# Reading an antibody interface on a thermonuclease family protein

The starting design is an antibody Fv that sits across helices and adjoining loops of a thermonuclease family protein from Roseobacteraceae.

Starting design: VH: QVQLVQSGAEVKKPGSSVKVSCKASGYSITESRYHWVRQAPGQGLEWIGYIDPEIGSTEYNQNFKDKATITADESTNTAYMELSSLRSEDTAFYFCARGRFSLKYWGQGTTVTVSS VL: DIQLTQSPSSLSASVGDRVTMSCKSSQSLFKEELNIIYLAWYQQKPGKAPKLLIYWGSILQSGVPSRFSGSGSGTDFTLTISSLQPEDIATYYCHQSYDGFTFGGGTKLEIK

Target: MVDGDTLWLGRIKVRLNGIDAPERGQPRFAAATRALRDVTRGQVVTRRLNGEKSYDRYIGSCFVGSVDVAAFVIASGNALDCARYSGGRYRSLETQEARRYITQAPYC

Predicted starting complex, target first:
Amino acid sequence: MVDGDTLWLGRIKVRLNGIDAPERGQPRFAAATRALRDVTRGQVVTRRLNGEKSYDRYIGSCFVGSVDVAAFVIASGNALDCARYSGGRYRSLETQEARRYITQAPYC
Amino acid sequence: QVQLVQSGAEVKKPGSSVKVSCKASGYSITESRYHWVRQAPGQGLEWIGYIDPEIGSTEYNQNFKDKATITADESTNTAYMELSSLRSEDTAFYFCARGRFSLKYWGQGTTVTVSS
Amino acid sequence: DIQLTQSPSSLSASVGDRVTMSCKSSQSLFKEELNIIYLAWYQQKPGKAPKLLIYWGSILQSGVPSRFSGSGSGTDFTLTISSLQPEDIATYYCHQSYDGFTFGGGTKLEIK
Repeated sequence: MVDGDTLWLGRIKVRLNGIDAPERGQPRFAAATRALRDVTRGQVVTRRLNGEKSYDRYIGSCFVGSVDVAAFVIASGNALDCARYSGGRYRSLETQEARRYITQAPYC
Repeated sequence: QVQLVQSGAEVKKPGSSVKVSCKASGYSITESRYHWVRQAPGQGLEWIGYIDPEIGSTEYNQNFKDKATITADESTNTAYMELSSLRSEDTAFYFCARGRFSLKYWGQGTTVTVSS
Repeated sequence: DIQLTQSPSSLSASVGDRVTMSCKSSQSLFKEELNIIYLAWYQQKPGKAPKLLIYWGSILQSGVPSRFSGSGSGTDFTLTISSLQPEDIATYYCHQSYDGFTFGGGTKLEIK
């Protein structure tokens, strides 16, 4: 587990597309990292990579069962929708807590 | 490893109040929500409410709005539930639990007995 | 408020039996945007705190034996134990977290 929007799946690192989780040093970084760990720990995680790579990360979506883990992290109050890359897909899942405490990245 | 340790059993008179504590270890209480659940003798589980300690927000079961007050103290990593105007039907086992939507970690429970 | 009705209230079965129990919700627990069913199942043994078995209707909590499974949709849910073991003596509760939080009345499971 890396942080609230990036995780290890076997030998690859996956950046969850369309989610804006707190960076190290920002409020809720530990909570977001733990939310992603908690939803994936001990579960089969399936991936759908979109063919893009950012530095050492593949870009895509991850699922536990049929549940998009990015959607769950956002709905848990630990990240924001990143509309530039999601098209607004997760916006309705944002919580008041997340909007209050998380500063959205400028590229979103 | 997350552990939730609750305060000891309480015996109270009708009309008084009680404050039960739930000390978390392993993680800061600001990383999740903390719930309180009641179980009267021989009865099922009844959700009381929760607190999100990072922002101080609470939600209560309608039946407990005027009975329970849930608080948290980040500096001691402890959640609290205070029950007011105690009546004999408040005699029960009280649990704290950690989780946002499903309750993965539970305290050992605290017996509150209300008798005259 | 969302009500959960569990049936039967008590159940007796033999070791090795397939056991099923039901939970019915007064309204749908499915949040389409997340593709999540906000229903969980808990096991409670006498004198102990409840233990989470299943969440999201069907996802087995880590460390829970694979003989436990959850199924259902919308409003009707089933917990199944494929081969009952002696240590499964407990009361089982369903729990919704769609709107507020509600437990069902429980199903007490005994072994013959």

Every structure and outcome here comes from computation, not experiment. Binder residues carry H: (heavy) or L: (light), target residues have no prefix, and numbering is sequential along each chain.

The heavy chain meets a charged surface, forming salt bridges from H:E31 to R34, H:E54 to R28, and both H:R33 and H:R100 to E97. The light chain covers more hydrophobic ground, with L:W56 against V39, V64, V67 and F72. Each variant modifies the incumbent, the best design so far, which stays in place unless beaten.

## Variant 1

Q: How does H:R98K/L:L60F compare with the starting design?

A: It comes out behind in the prediction. Lysine keeps the positive charge that H:R98 holds near R34, and L:L60 bonds to Q43 through backbone, which phenylalanine also offers. The variant cannot be placed reliably, leaving the loss unexplained.

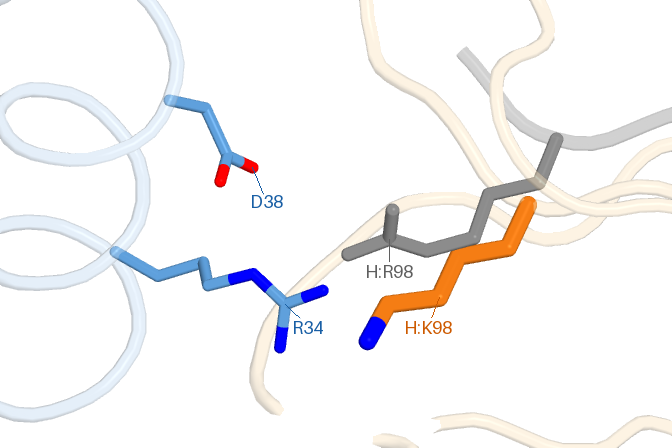
H:R98K near R34 and D38, with the old side chain gray, the new one orange and target residues blue. The close-ups each come from a single predicted structure, whose polar contacts are dashed; only those that persist from model to model count as bonds in the text.

## Variant 2

Q: What does H:E31Q/L:S62T do?

A: It is expected to reduce affinity. Glutamine lacks the charge behind the H:E31 salt bridge to R34, while L:S62 only grazes the R41–Q43 loop. Charge loss is a plausible cause, though the new arrangement is uncertain.

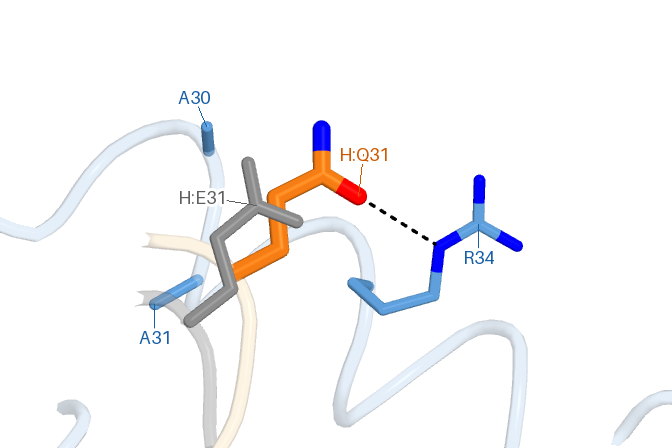
H:E31Q beside A30, A31 and R34.

## Variant 3

Q: How does H:E31Y/L:L34Y fare?

A: The prediction puts it far behind, without a dependable structure. One tyrosine removes the charge paired with R34; the other may crowd the space where L:L34 meets A71, A75 and L93.

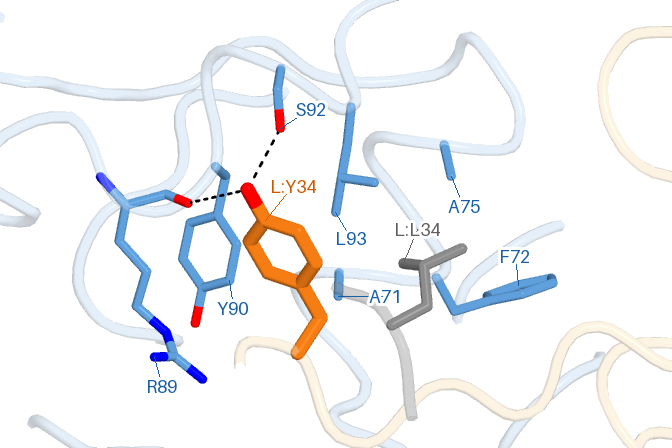
L:L34Y among A71, A75, Y90 and L93.

## Variant 4

Q: What follows from H:E54I/L:Y55F?

A: Reduced affinity is expected. Isoleucine cannot reproduce the H:E54 salt bridge to R28, and framework residue L:Y55 loses its hydroxyl near V39 and Q43. Either could matter, and the new contacts are unresolved.

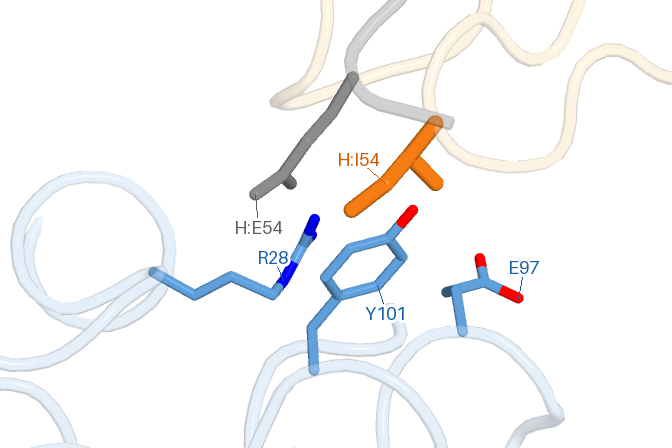
H:E54I with R28, E97 and Y101.

## Variant 5

Q: Where does H:I55Y/L:W56D land?

A: Far behind in the prediction. In the incumbent, H:I55 rests against E97 and Y101, and L:W56 covers the valine-rich patch. A small, charged aspartate probably suits that patch poorly, but no trustworthy placement confirms this.

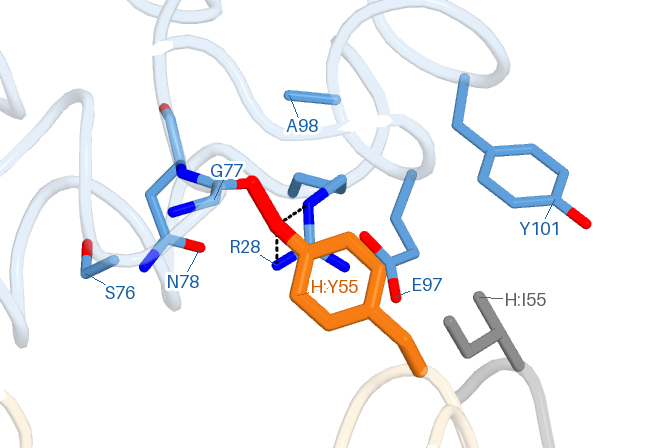
H:I55Y near R28, G77, E97 and Y101.

## Variant 6

Q: What is the effect of H:Y27N/L:N35K?

A: The pair is expected to reduce affinity. H:Y27 lies against R34 and hydrogen-bonds to it, while L:N35 bonds to S66. The new geometry is uncertain, but asparagine may fall short of R34, and lysine may overreach S66.

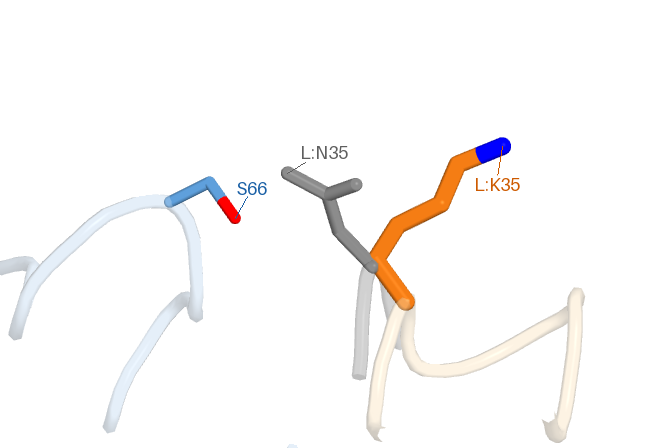
L:N35K beside S66.

## Variant 7

Q: How does H:Y27D/H:R98W perform?

A: It trails in the prediction, with no clear binding position. Adding an acid and removing a positive charge near R34 looks attractive electrostatically. Losing the H:Y27 ring or accommodating tryptophan may outweigh that.

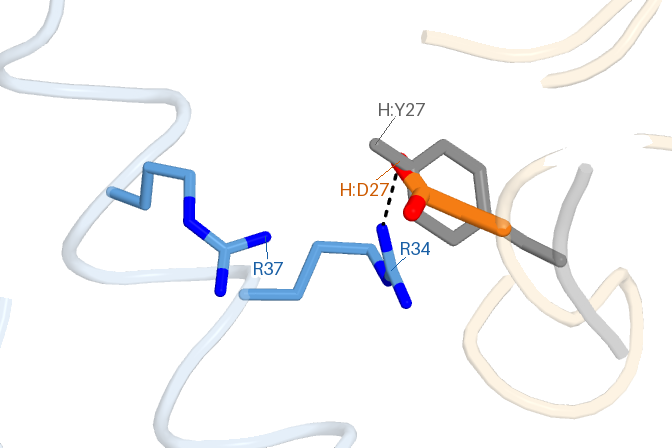
H:Y27D near R34 and R37.

## Variant 8

Q: What does H:R100Y/L:E33K do?

A: It comes out far ahead in the prediction, and both substitutions enter the incumbent. H:R100 pairs with E97 but sits close to positive R28. Tyrosine gives up that bridge, stays against S76 and hydrogen-bonds to N78. L:E33 touches L93, whereas its lysine replacement makes no lasting contact. Elsewhere, H:E54 gains a bond to the R28 backbone and H:R33 loses its E97 bridge. Relieved repulsion at R28 is a plausible explanation, although neither substitution is tested alone.

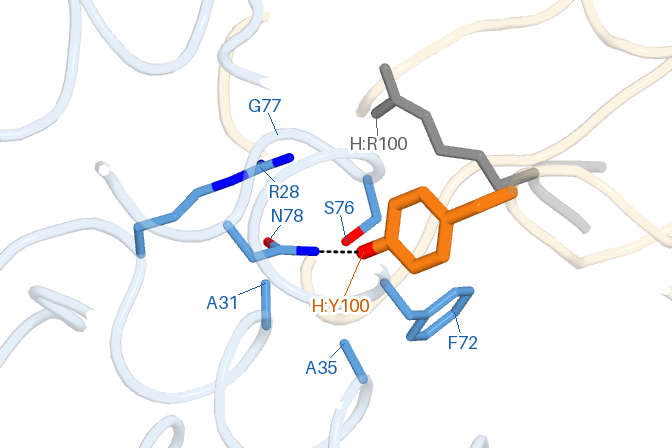
H:R100Y among R28, F72, S76 and N78.

## Variant 9

Q: How does H:E54N/H:S57T compare with the new incumbent?

A: They are about level in the prediction, so neither substitution is kept. H:N54 trades the salt bridge for hydrogen bonds to R28 and the P27 backbone, which may compensate. H:T57, like serine, only brushes E97.

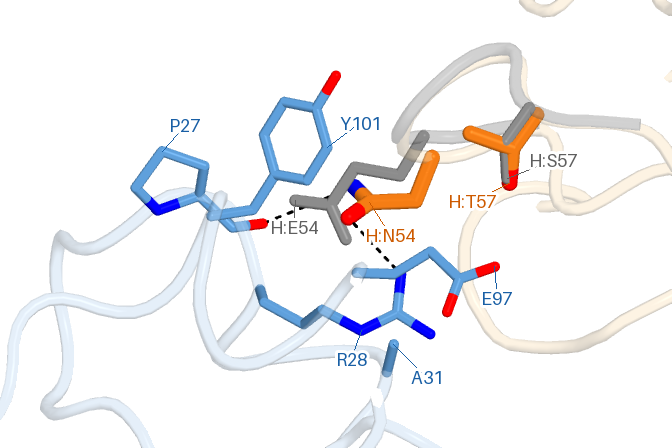
H:E54N/H:S57T with P27, R28 and E97.

## Variant 10

Q: What follows from H:D52Y/H:R98D?

A: Affinity is expected to fall sharply. In this incumbent, H:D52 pairs with R28 and H:R98 with D38. Neutralizing one charge and reversing the other probably breaks both salt bridges, though the variant's structure is unreliable.

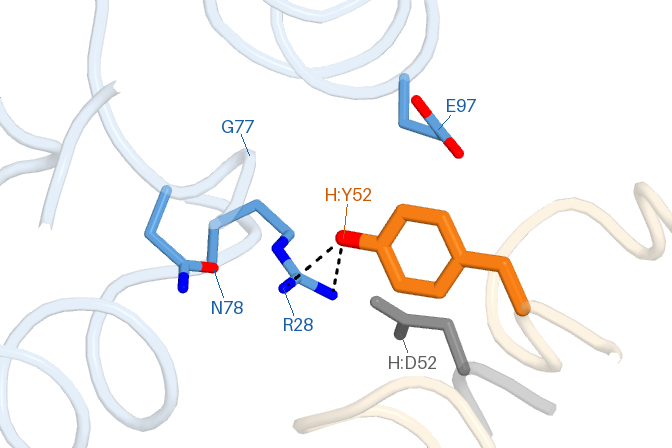
H:D52Y near R28, N78 and E97.

## Variant 11

Q: How does H:D52Q/L:Y38F fare?

A: It falls far behind in the prediction and cannot be positioned with confidence. L:Y38 only skims A75, so suspicion again rests on removing the acid that H:D52 presents to R28.

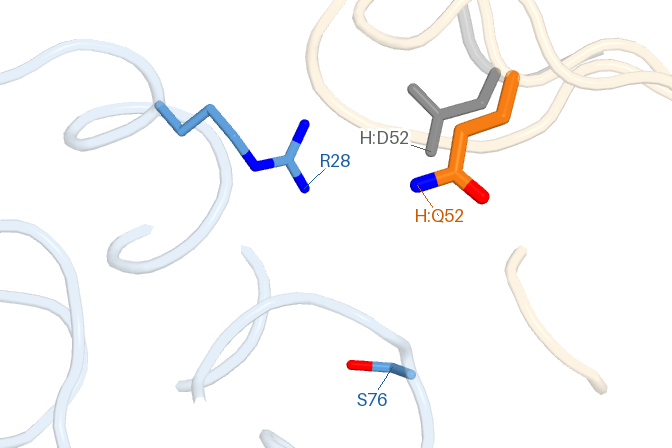
H:D52Q beside R28 and S76.

## Variant 12

Q: Where does H:E54Q/H:F101L land?

A: Predicted affinity is essentially unchanged, and the incumbent stays. H:Q54 still touches and hydrogen-bonds to R28. H:L101 keeps F72 but loses A75 and S76. New links from H:R33 and H:S57 to E97 may offset the losses.

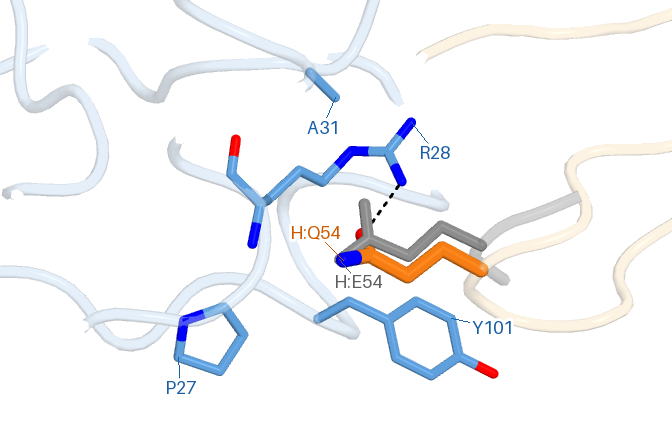
H:E54Q with P27, R28 and Y101.

## Variant 13

Q: What is the effect of L:Y55L/L:L60H?

A: It is expected to reduce affinity. Leucine loses the hydrogen bond from L:Y55 to Q43, whereas L:H60 preserves the backbone bond to that residue. The missing tyrosine therefore seems the likelier cause.

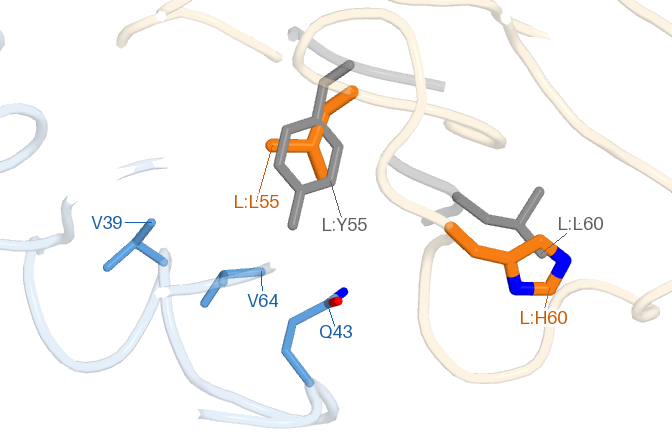
L:Y55L/L:L60H near V39, Q43 and V64.

## Variant 14

Q: How does H:E54S/H:S102T perform?

A: The prediction places it far behind. H:S54 hydrogen-bonds to R28 but loses the salt bridge and the close fit against R28 and Y101. Neither H:S102 nor H:T102 holds a target contact. Serine may be too short, though an indirect effect of threonine remains possible.

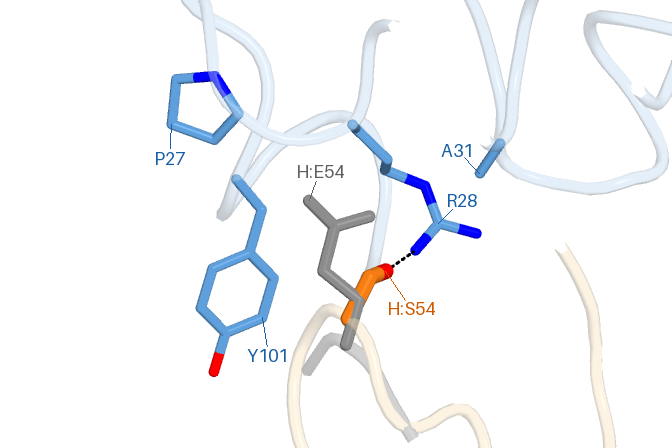
H:E54S beside P27, R28 and Y101.

## Variant 15

Q: What does H:E54I/L:S62N do?

A: A large drop in affinity is expected. H:I54 leans on R28 without any polar bond, while L:N62 retains serine's contact with G42. This suggests that R28 needs more than hydrophobic contact here.

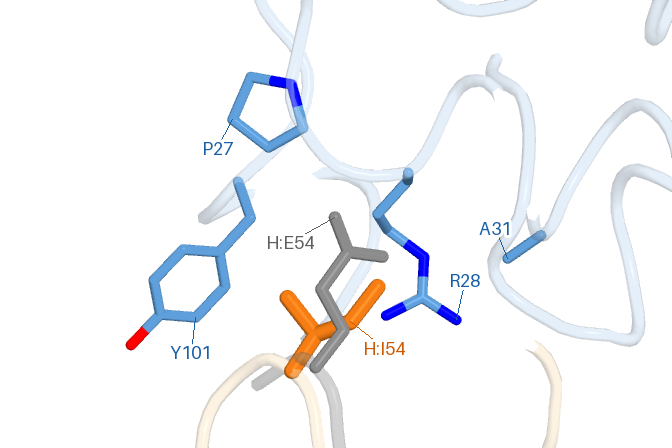
H:E54I with P27, R28 and Y101.

## Variant 16

Q: How does H:E54N/H:I55Y fare?

A: It is expected to enhance affinity and becomes the incumbent. H:N54 replaces the salt bridge with hydrogen bonds to R28 and the P27 backbone. H:Y55 keeps isoleucine's contacts with R28 and Y101, reaches E97 and bonds to the G77 backbone. H:R33 also regains its E97 bridge and bonds to the S76 backbone.

H:E54N appears in the level variant 9, which points to tyrosine's ring and hydroxyl as the likely gain, without isolating them. The setback in variant 5 may then reflect L:W56D.

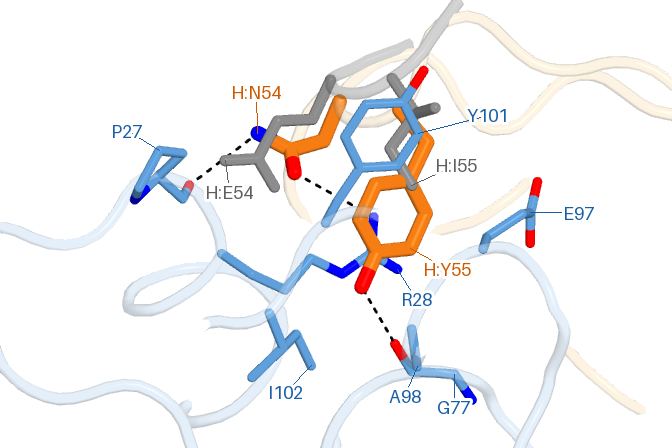
H:E54N/H:I55Y among P27, R28, G77, E97 and Y101.

## Variant 17

Q: What follows from H:T30F/L:L34M?

A: The prediction is roughly a tie, and neither substitution is carried forward. H:F30, like threonine, scarcely reaches A31. Flexible L:M34 keeps leucine's contacts with A71, Y90 and L93 and adds R89, without evident benefit.

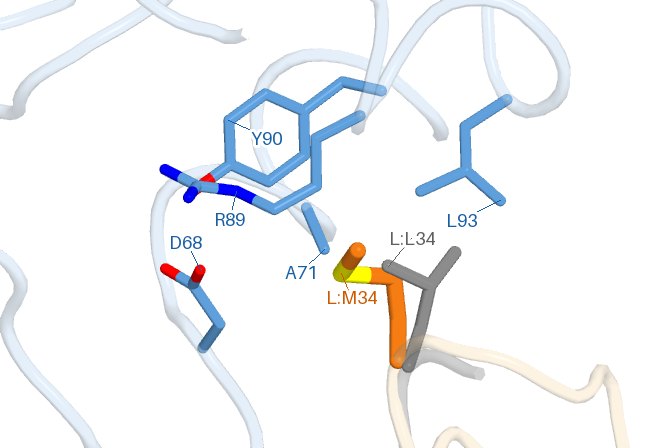
L:L34M near A71, R89, Y90 and L93.

## Variant 18

Q: Where does H:Y100P/L:L34V land?

A: It comes out behind in the prediction. Proline stays against F72 and S76 but cannot make the hydrogen bonds of H:Y100 to R28 and N78. The shorter L:V34 loses Y90. Both losses may contribute.

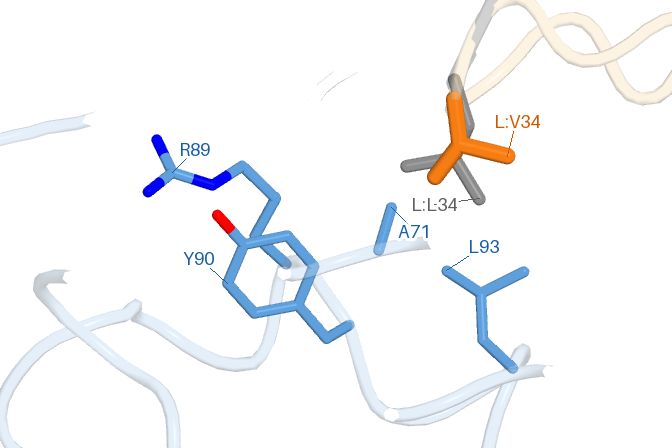
L:L34V with A71, Y90 and L93.

## What this target wants from a binder

The best design overall is variant 16, carrying H:E54N/H:I55Y/H:R100Y/L:E33K. It is predicted to be far ahead of the start, with a confidently modelled interface.

Final design: VH: QVQLVQSGAEVKKPGSSVKVSCKASGYSITESRYHWVRQAPGQGLEWIGYIDPNYGSTEYNQNFKDKATITADESTNTAYMELSSLRSEDTAFYFCARGYFSLKYWGQGTTVTVSS VL: DIQLTQSPSSLSASVGDRVTMSCKSSQSLFKEKLNIIYLAWYQQKPGKAPKLLIYWGSILQSGVPSRFSGSGSGTDFTLTISSLQPEDIATYYCHQSYDGFTFGGGTKLEIK

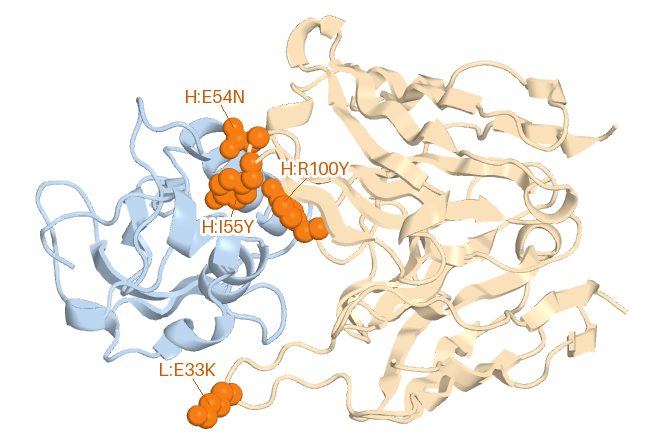
The final complex, with the target pale blue, the binder pale orange and side chains that differ from the start as orange spheres.

Because substitutions come in pairs, preferences at single positions are inferences. Around R28 and the S76–N78 stretch, the predictions favor tyrosines at H:55 and H:100, which combine broad contact with hydrogen bonding. They also favor aspartate at H:52 and a polar side chain longer than serine at H:54, where asparagine, glutamine and glutamate all appear workable. Along the R34–D38 helix, they favor keeping aromatic H:Y27, acidic H:E31 and basic H:R98.

On the light chain, the predictions favor L:W56 over the valine-rich patch, leucine or methionine at L:34, and L:Y55 as a partner for Q43. They argue against placing charge on the hydrophobic patch, removing the acids at H:31 or H:52, using isoleucine or serine at H:54, and putting bulky tyrosine or short valine at L:34.